Designing a nanobody against a DsrE family protein

The target is a DsrE family protein from Candidatus Manganitrophaceae bacterium.

Target sequence: MKIGILMSTGPEHQNGHTVFALTEAFLATSHEVHLFLMDDGIFHIVKKNKIGIVAKLEKLLSKQMCVSICTQSAEKRGISESETLSGVQWLSQHTLARIVADSDRFLSFGT

Starting nanobody, numbered sequentially along the chain: DVQLQASGGGSVQAGGSLRLSCVASQNILDINSMGWYRQVPGSQRERVALIGHSFTDYAGSVEGRFTISRDNAKNSIYLQMNNLKPEDSAVYYCRANTRRIYWGQGTQVTVSS

Here is the predicted structure of the unmutated complex.
């Protein structure tokens, strides 16, 4: 199955641990995962942020596991592409709608 | 290392069409995403279109006019550019995003009024 996940909370929130655990479980059962980060969620993939899940996500990047961010969220926060994990995809916010439409299941972690 | 060979640029009149091609040196199923950027002298490279395993993405300025596609058997991506405008004139670069970023050589697109 194709699983889409939206996370809009930053590394200080426990959602990061839940999302990583779910992602591992989905990949272990041969699902495809697209994790889309927006708002403060983009800080999970900033290289210098040691409390985020960046190192864990880097190990999971594959053709079955895509990590992407909202370009507008990164631009508003002054984050350049060189400051983020290289395997992460910088996408427009319109692409989130396509990810939702193309997913067999979609999960959101915001509040 | 991923080597990228871009082709298909040229000159057209406004309203015309061009199709760009980019061939990768490895299986594109192993590449997280590929895409096209463009650059006018004196400016930074601008994202035009991206394609990955689960997404396509377009800059607002080209949405509805440009279409990115891939052919896994040929290890290639394509950019179909329709209804070209003088503002689309630039050097177009193919980019592959793996654990590292790889760039192809540019191909010039020139759109005259």
């Amino acid at each position: 199955m194709k699983i889409g996940i939206l996370m809009s909370t930053g590394p200080e929130h426990q959602n990061g641990h839940t999302v990583f655990a779910l992602t591992e479980a989905f990949l272990a059962t041969s699902h495809e995962v697209h994790l889309f980060l927006m708002d403060d969620g983009i800080f999970h993939i900033v290289k210098k942020n040691k409390i985020g899940i960046v190192a864990k996500l880097e190990k999971l990047l594959s053709k079955q596991m895509c990590v992407s961010i909202c370009t507008q969220s990164a631009e508003k926060r002054g984050i350049s592409e060189s400051e983020t994990l290289s395997g992460v995809q910088w996408l427009s916010q319109h692409t989130l709608a396509r990810i939702v439409a193309d997913s067999d299941r979609f999960l959101s972690f915001g509040t | 290392d991923v080597q990228l060979q871009a082709s298909g640029g040229g000159s057209v009149q406004a309203g015309g069409s061009l199709r760009l091609s980019c061939v990768a040196s490895q299986n594109i199923l192993d590449i997280n995403s590929m895409g096209w950027y463009r650059q006018v002298p004196g400016s930074q490279r601008e994202r035009v279109a991206l394609i990955g395993h689960s997404f396509t993405d377009y800059a607002g300025s080209v949405e509805g006019r440009f279409t990115i596609s891939r052919d896994n058997a040929k290890n290639s991506i394509y950019l179909q550019m329709n209804n070209l405008k003088p503002e689309d004139s630039a050097v177009y670069y193919c980019r592959a995003n793996t654990r590292r970023i790889y760039w192809g050589q540019g191909t010039q697109v020139t759109v005259s009024s």

All structures and binding outcomes here are computed, and no experiment backs them.

We begin with Leu29Asp in CDR1, and Leu50Ser and His53Tyr in CDR2. Leu29 grazes target Lys63, His53 rests against that lysine, and Leu50 brushes target Trp90 and Leu91. Under these mutations, the interface is predicted to become much stronger, and this mutant becomes the incumbent. Asp29 remains peripheral, Ser50 hydrogen bonds to target Gln89, and Tyr53 covers target Cys66 as well as Lys63. Binder Ser33 switches its hydrogen bond from target Gln89 to the Val88 backbone, and binder Tyr37 bonds to target Glu81. A small polar side chain and a broader ring plausibly fit better, though the credit cannot be divided.

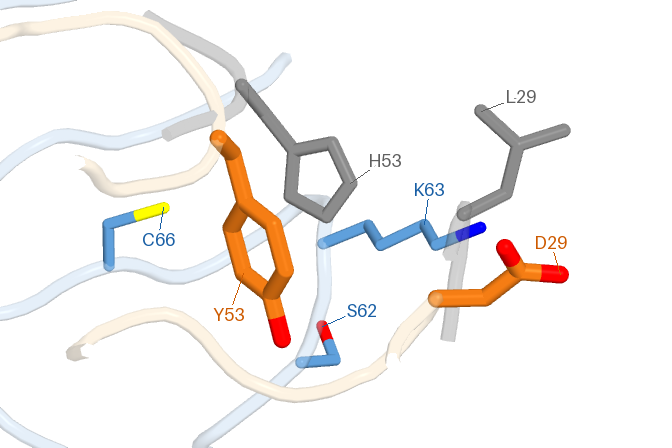
His53Tyr and Leu29Asp near target Ser62, Lys63 and Cys66, with old side chains gray, new ones orange and target residues blue. The close-ups each come from a single predicted structure, whose polar contacts are dashed; only those that persist from model to model count as bonds in the text.

Next come Asp29Leu, Phe55Tyr and, in CDR3, Asn97Asp. Asp29 lies near target Lys63, and Asn97 bonds to the target's Gly87 backbone. Phe55, in CDR2, nestles among target His34, Leu91, Thr95, Arg98, Ile99 and Asp102. Here predicted binding suffers, and the incumbent stays. Tyr55 gains a hydrogen bond to target Asp102, but Leu29 has no lasting contact and Asp97 lacks the backbone bond. The losses may outweigh what the hydroxyl adds.

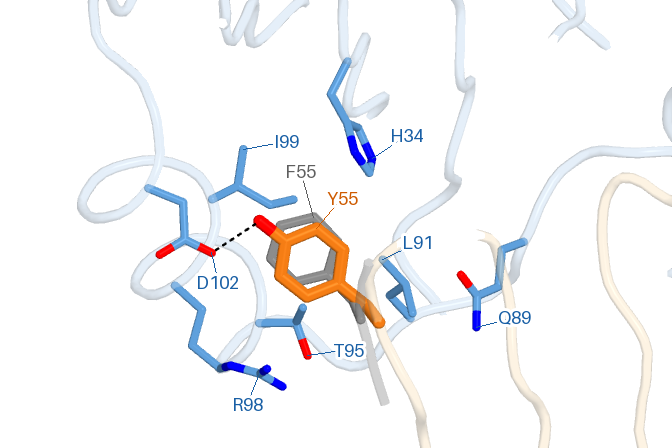
Phe55Tyr among target His34, Leu91, Thr95, Arg98, Ile99 and Asp102.

Consider Asp57Asn in CDR2 with Ile101Val in CDR3. Asp57 lies against target Leu91 and hydrogen bonds to Ser92 and Thr95, while Ile101 leans on target Glu81 and Ser82. The thing to know about this pair is that it weakens the modelled interaction, so it is dropped. Asn57 keeps a bond to the target's Ser92 backbone but loses those to the Ser92 and Thr95 side chains, and Val101 no longer reaches isoleucine's partners. A carboxylate probably accepts bonds from these hydroxyls better than an amide does.

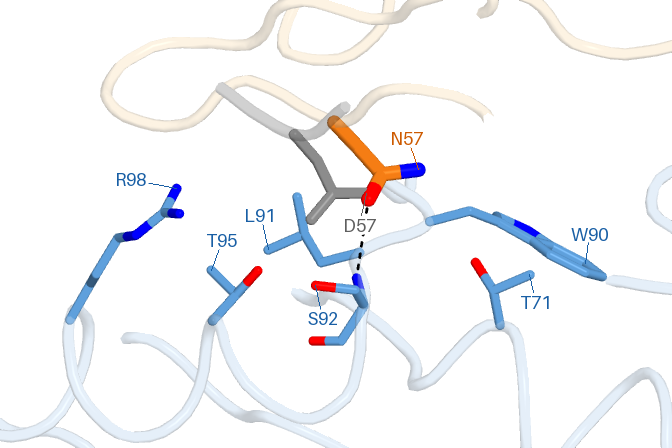
Asp57Asn beside target Leu91, Ser92 and Thr95.

Ser50Asp and Asn97Phe replace residues that hydrogen bond to target Gln89 and the Gly87 backbone, respectively. With these mutations, the interface is expected to become far weaker, and the incumbent stands. No reliable binding arrangement emerges, so there are no new contacts to read. Burying a charge at 50 could be costly, as could placing a bulky ring against the target's loop.

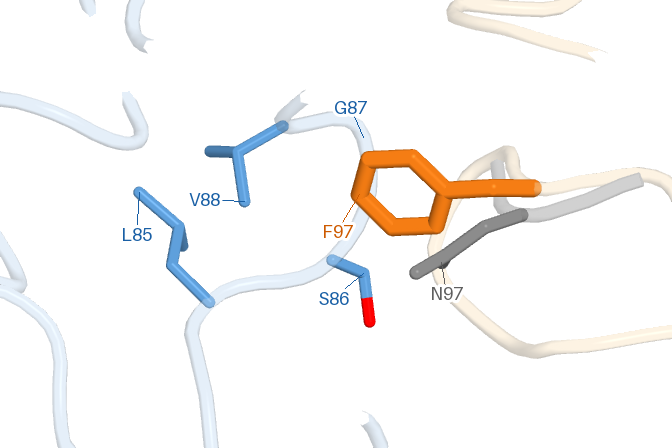
Asn97Phe laid onto the incumbent's pose, beside target Leu85, Ser86, Gly87 and Val88.

Now take Asp29Ser and Ile101Ala, where the old residues skim target Lys63 and press on target Glu81 and Ser82, respectively. On the matter of this pair, predicted binding suffers badly, and neither is kept. Ser29 still skims the lysine, but Ala101 has no steady partner, and binder Asn97 loses its bond to target Gly87. As with valine, a shorter side chain at 101 may leave CDR3 less supported, although the lost charge at 29 could also matter.

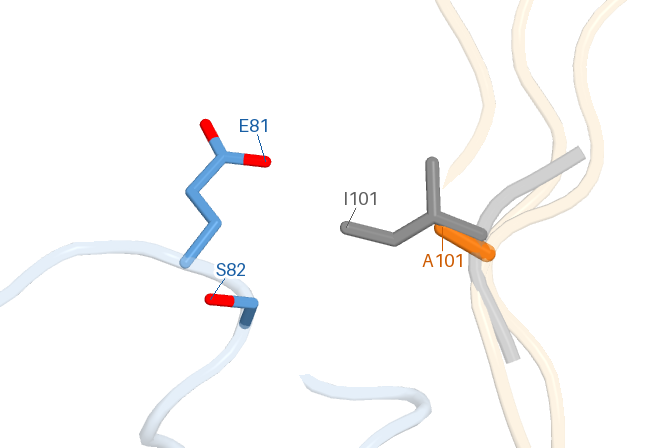
Ile101Ala near target Glu81 and Ser82.

Ile51Met in CDR2 and Arg100Pro in CDR3 alter residues that only brush target Gln89 and Ser86, respectively. The pair is predicted to weaken the interaction greatly, leaving the incumbent in place. The complex cannot be modelled with confidence, and such faint original contacts do not explain why. Proline may distort CDR3, or methionine may disturb the nanobody's own packing.

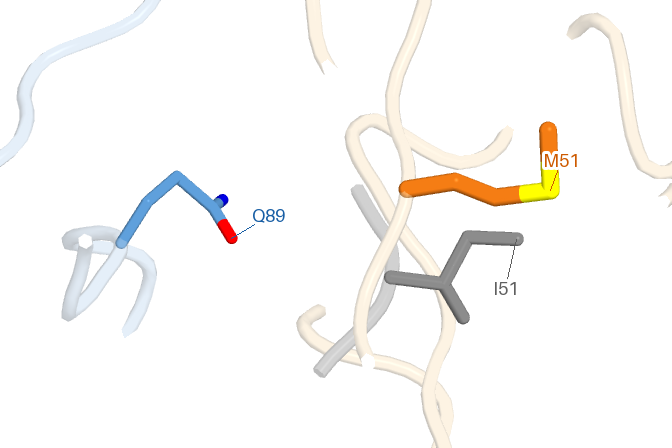
Ile51Met near target Gln89.

Asp29Leu and Tyr53His restore starting residues while retaining Ser50. Asp29 is marginal at target Lys63, whereas Tyr53 sits against target Lys63 and Cys66. Under this reversal, the computed interface becomes much weaker, and it is rejected. No dependable pose is found. Since Leu29 appeared earlier with a smaller penalty, suspicion falls on losing the tyrosine's broad ring, though that mutation is not isolated.

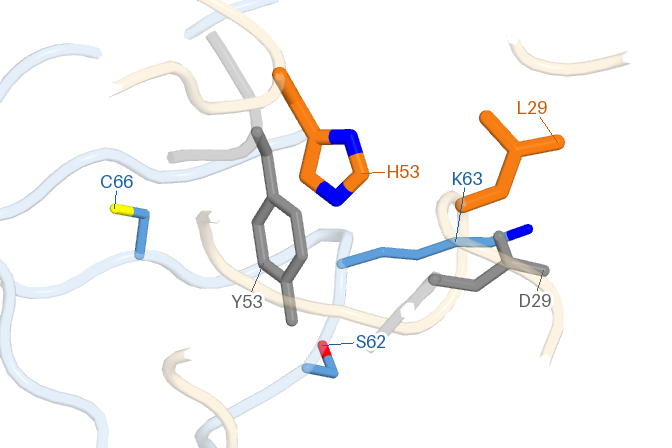
Tyr53His and Asp29Leu near target Ser62, Lys63 and Cys66.

We turn to Ser33Thr in CDR1 and Thr56Asp in CDR2. Ser33 hydrogen bonds to the target's Val88 backbone, and the backbone of Thr56 bonds to target Arg98. For this mutant, predicted binding declines, so the incumbent remains. Asp56 keeps its backbone bond and adds a salt bridge to that arginine, but Thr33 loses the serine's bond. The extra methyl may misalign the hydroxyl, a cost the new charge pair apparently does not repay.

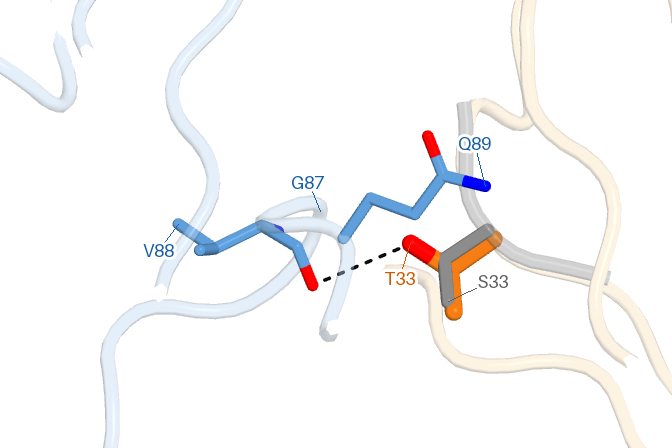
Ser33Thr beside target Gly87, Val88 and Gln89.

Ser50Arg, Tyr53Leu and Ser54Arg all fall in CDR2. Ser50 bonds to target Gln89, Tyr53 covers target Lys63 and Cys66, and Ser54 has no regular partner. The thing to know here is that the predicted interaction weakens sharply, and the mutant is discarded. It yields no trustworthy complex. Arginine may be too long for the serine's space at 50, and leucine lacks the flat aromatic face at 53.

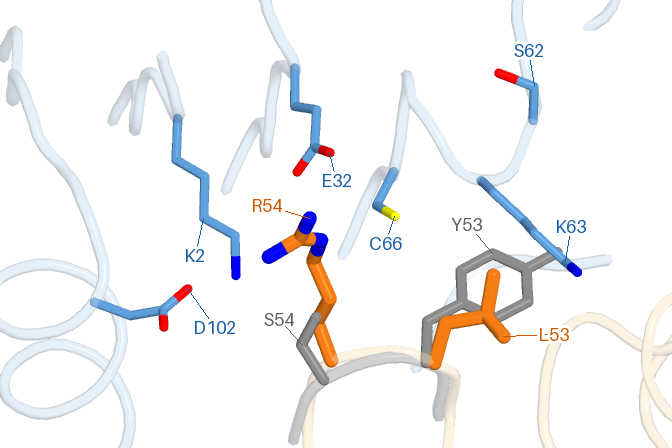
Tyr53Leu and Ser54Arg laid onto the incumbent's pose, with target Lys2, Glu32, Ser62, Lys63, Cys66 and Asp102.

Another mutant combines Ser50Arg, Asp57His and Arg100Gly. Ser50 bonds to target Gln89, Asp57 bonds to target Ser92 and Thr95, and Arg100 grazes target Ser86. Under these mutations, the interface is predicted to become far weaker, and the incumbent holds. The nanobody finds no convincing placement. Disrupting the polar contacts at both 50 and 57 is a likely cause, so we learn little about glycine at 100.

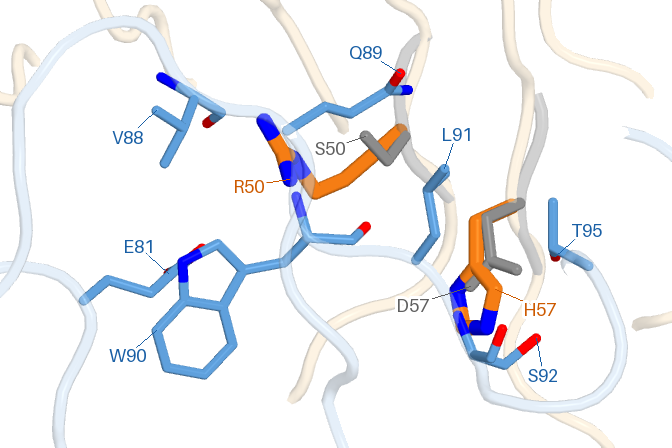
Asp57His and Ser50Arg laid onto the incumbent's pose, near target Gln89, Trp90, Leu91, Ser92 and Thr95.

Now pair Asn97Asp with Arg100Gly. Asn97 bonds to the target's Gly87 backbone, and Arg100 makes only glancing contact with target Ser86. On the matter of this pair, predicted binding improves, and the mutant becomes the incumbent. Asp97 retains the Gly87 bond and settles against target Ser86, to which the Gly100 backbone now bonds. Backbone bonds from binder Thr98 and Arg99 to the same loop disappear. Glycine's flexibility may let CDR3 reseat itself. Both mutations appeared in losing mutants, a reminder that a group's outcome is no verdict on each member.

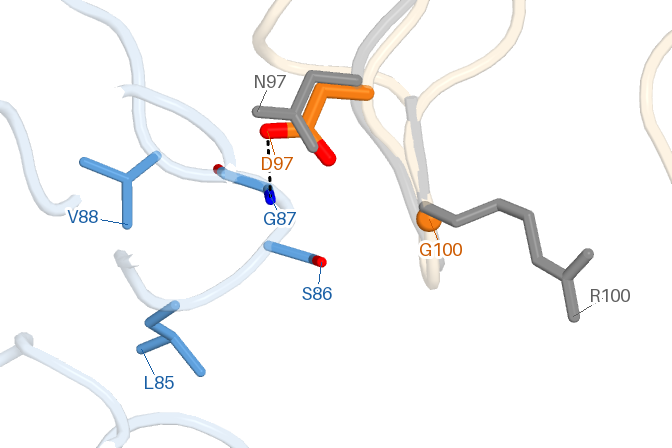
Asn97Asp and Arg100Gly along target Leu85, Ser86, Gly87 and Val88.

Ser33Gln and Thr56Glu revisit the residues bonded to the target's Val88 backbone and Arg98, respectively. Together they are expected to weaken the interaction considerably, and neither is carried forward. Glu56 forms a salt bridge with the arginine, while Gln33 lies against target Gln89 without the serine's bond. Binder Ser50 and Asp97 also lose their hydrogen bonds, suggesting that bulk at 33 unsettles neighbouring contacts.

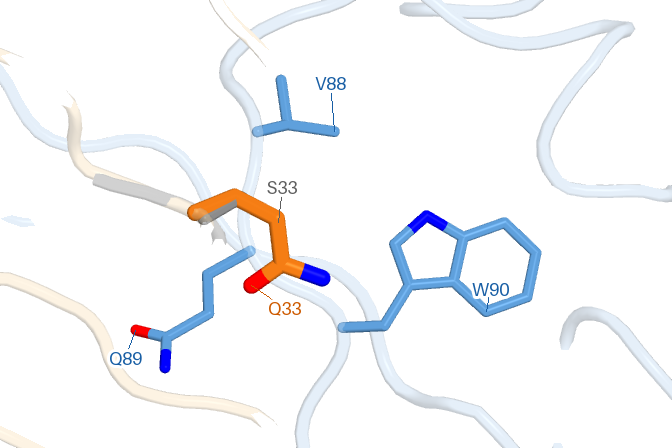
Ser33Gln beside target Val88, Gln89 and Trp90.

Ser50Lys, Tyr53Lys and Asp57Glu change the CDR2 residues that meet target Gln89, the Lys63 and Cys66 patch, and the Ser92 and Thr95 hydroxyls, respectively. With this set, the computed interface becomes far weaker, and we keep the incumbent. No credible pose results. Lys53 could repel target Lys63, and the longer side chains at 50 and 57 may overshoot their partners.

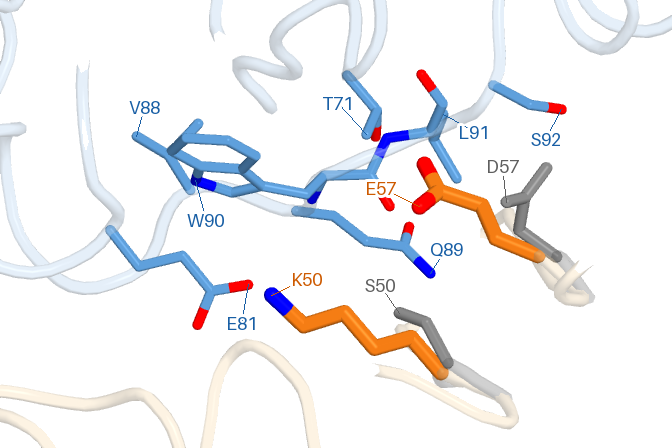
Asp57Glu and Ser50Lys laid onto the incumbent's pose, near target Thr71, Gln89, Trp90, Leu91 and Ser92.

Consider Asn32Ile in CDR1 with Ser50Leu and Tyr53His. Asn32 lightly touches target Cys66, Val67, Gly87 and Gln89, Ser50 bonds to that glutamine, and Tyr53 spans target Lys63 and Cys66. Here predicted binding suffers severely, so the incumbent is unchanged. The nanobody shifts, Ile32 and Leu50 make only faint contact, and His53 reaches just the lysine. Binder Asp30 loses its salt bridge to target Lys63, and binder Ser33 and Tyr37 lose their hydrogen bonds. With Asp29 still present, this suggests that Ser50 and Tyr53 help set the pose, though Ile32 may share the blame.

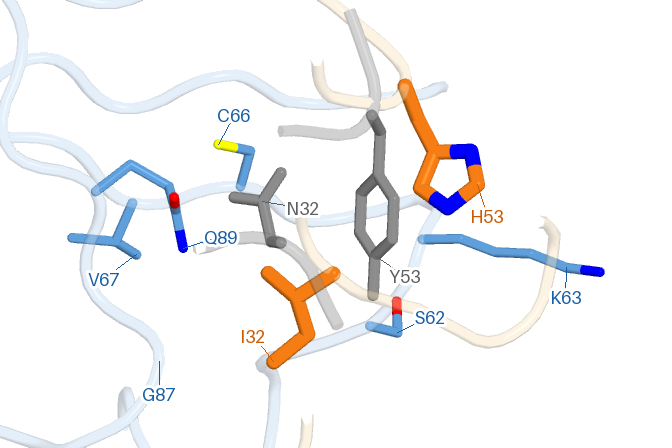
Tyr53His and Asn32Ile near target Lys63, Cys66, Val67, Gly87 and Gln89.

Next are Asp30Arg in CDR1, Phe55Asp and Asp97Tyr. Asp30 pairs with target Lys63, Phe55 fills the site around target Leu91 and Ile99, and Asp97 holds target Ser86 and Gly87. The thing to know about this mutant is that it greatly weakens the predicted interaction, and it is set aside. Its placement is too uncertain to read. Each mutation is suspect, since Arg30 would face a like charge, Asp55 would put charge in a partly hydrophobic site near target Asp102, and Tyr97 could crowd the loop.

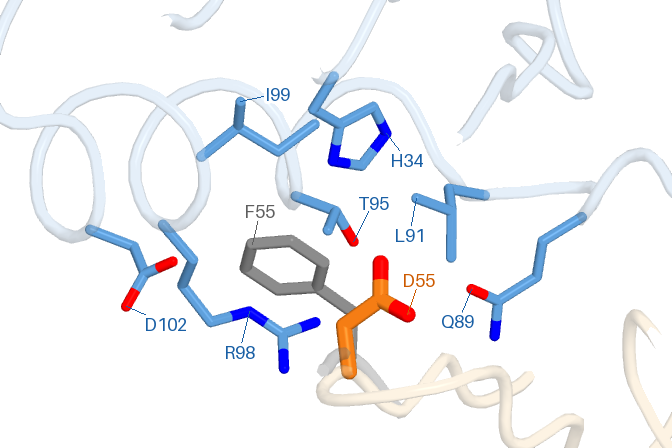
Phe55Asp laid onto the incumbent's pose, among target His34, Leu91, Thr95, Arg98, Ile99 and Asp102.

Ser33Gly, Thr56Ser and Ile101Phe replace residues touching the target's Val88 backbone, Arg98 and Ser82, respectively. Under these mutations, the interface is predicted to become weaker, and the incumbent stays. Ser56 preserves the backbone bond and Phe101 reaches target Glu81 as well as Ser82, but Gly33 has no stable contact. The missing hydroxyl is the likeliest cost, since threonine and glutamine at 33 also lost the serine's bond.

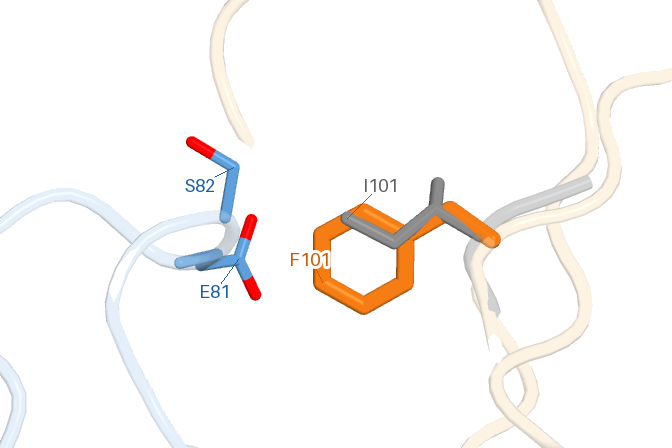
Ile101Phe against target Glu81 and Ser82.

The best design overall carries Leu29Asp, Leu50Ser, His53Tyr, Asn97Asp and Arg100Gly. Its interface is confidently modelled and predicted to be much stronger than the starting one.

Final sequence: DVQLQASGGGSVQAGGSLRLSCVASQNIDDINSMGWYRQVPGSQRERVASIGYSFTDYAGSVEGRFTISRDNAKNSIYLQMNNLKPEDSAVYYCRADTRGIYWGQGTQVTVSS

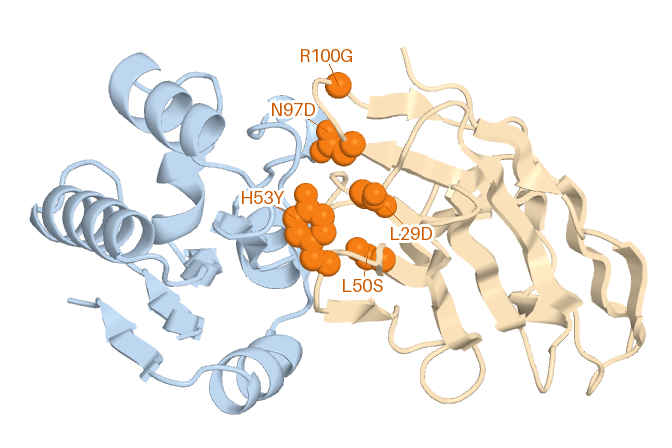
The whole final complex, with the target pale blue, the binder pale orange and side chains that differ from the start as orange spheres.

What does this target want? The predictions favor aromatic rings in CDR2, with Tyr53 over target Lys63 and Cys66 and Phe55 in the site around target Leu91 and Ile99. They favor small hydroxyl side chains at binder 33 and 50, serving the target's Val88 backbone and Gln89, and a short carboxylate at 57 for target Ser92 and Thr95. In CDR3 they favor Asp97 together with Gly100 along target Ser86 and Gly87, with a hydrophobic Ile101 against target Ser82. Around these, binder Asp30 pairs with target Lys63, while binder Tyr37, Arg47 and Arg95 engage target Glu81.

The predictions disfavor replacing serine at 33, large or charged residues at 50, bulky rings at 97, shorter side chains at 101, and giving up the rings at 53 and 55 or the aspartate at 57. An added salt bridge from binder 56 to target Arg98 does not rescue either mutant that carries it. Because every mutation is tested in company, these preferences remain inferences.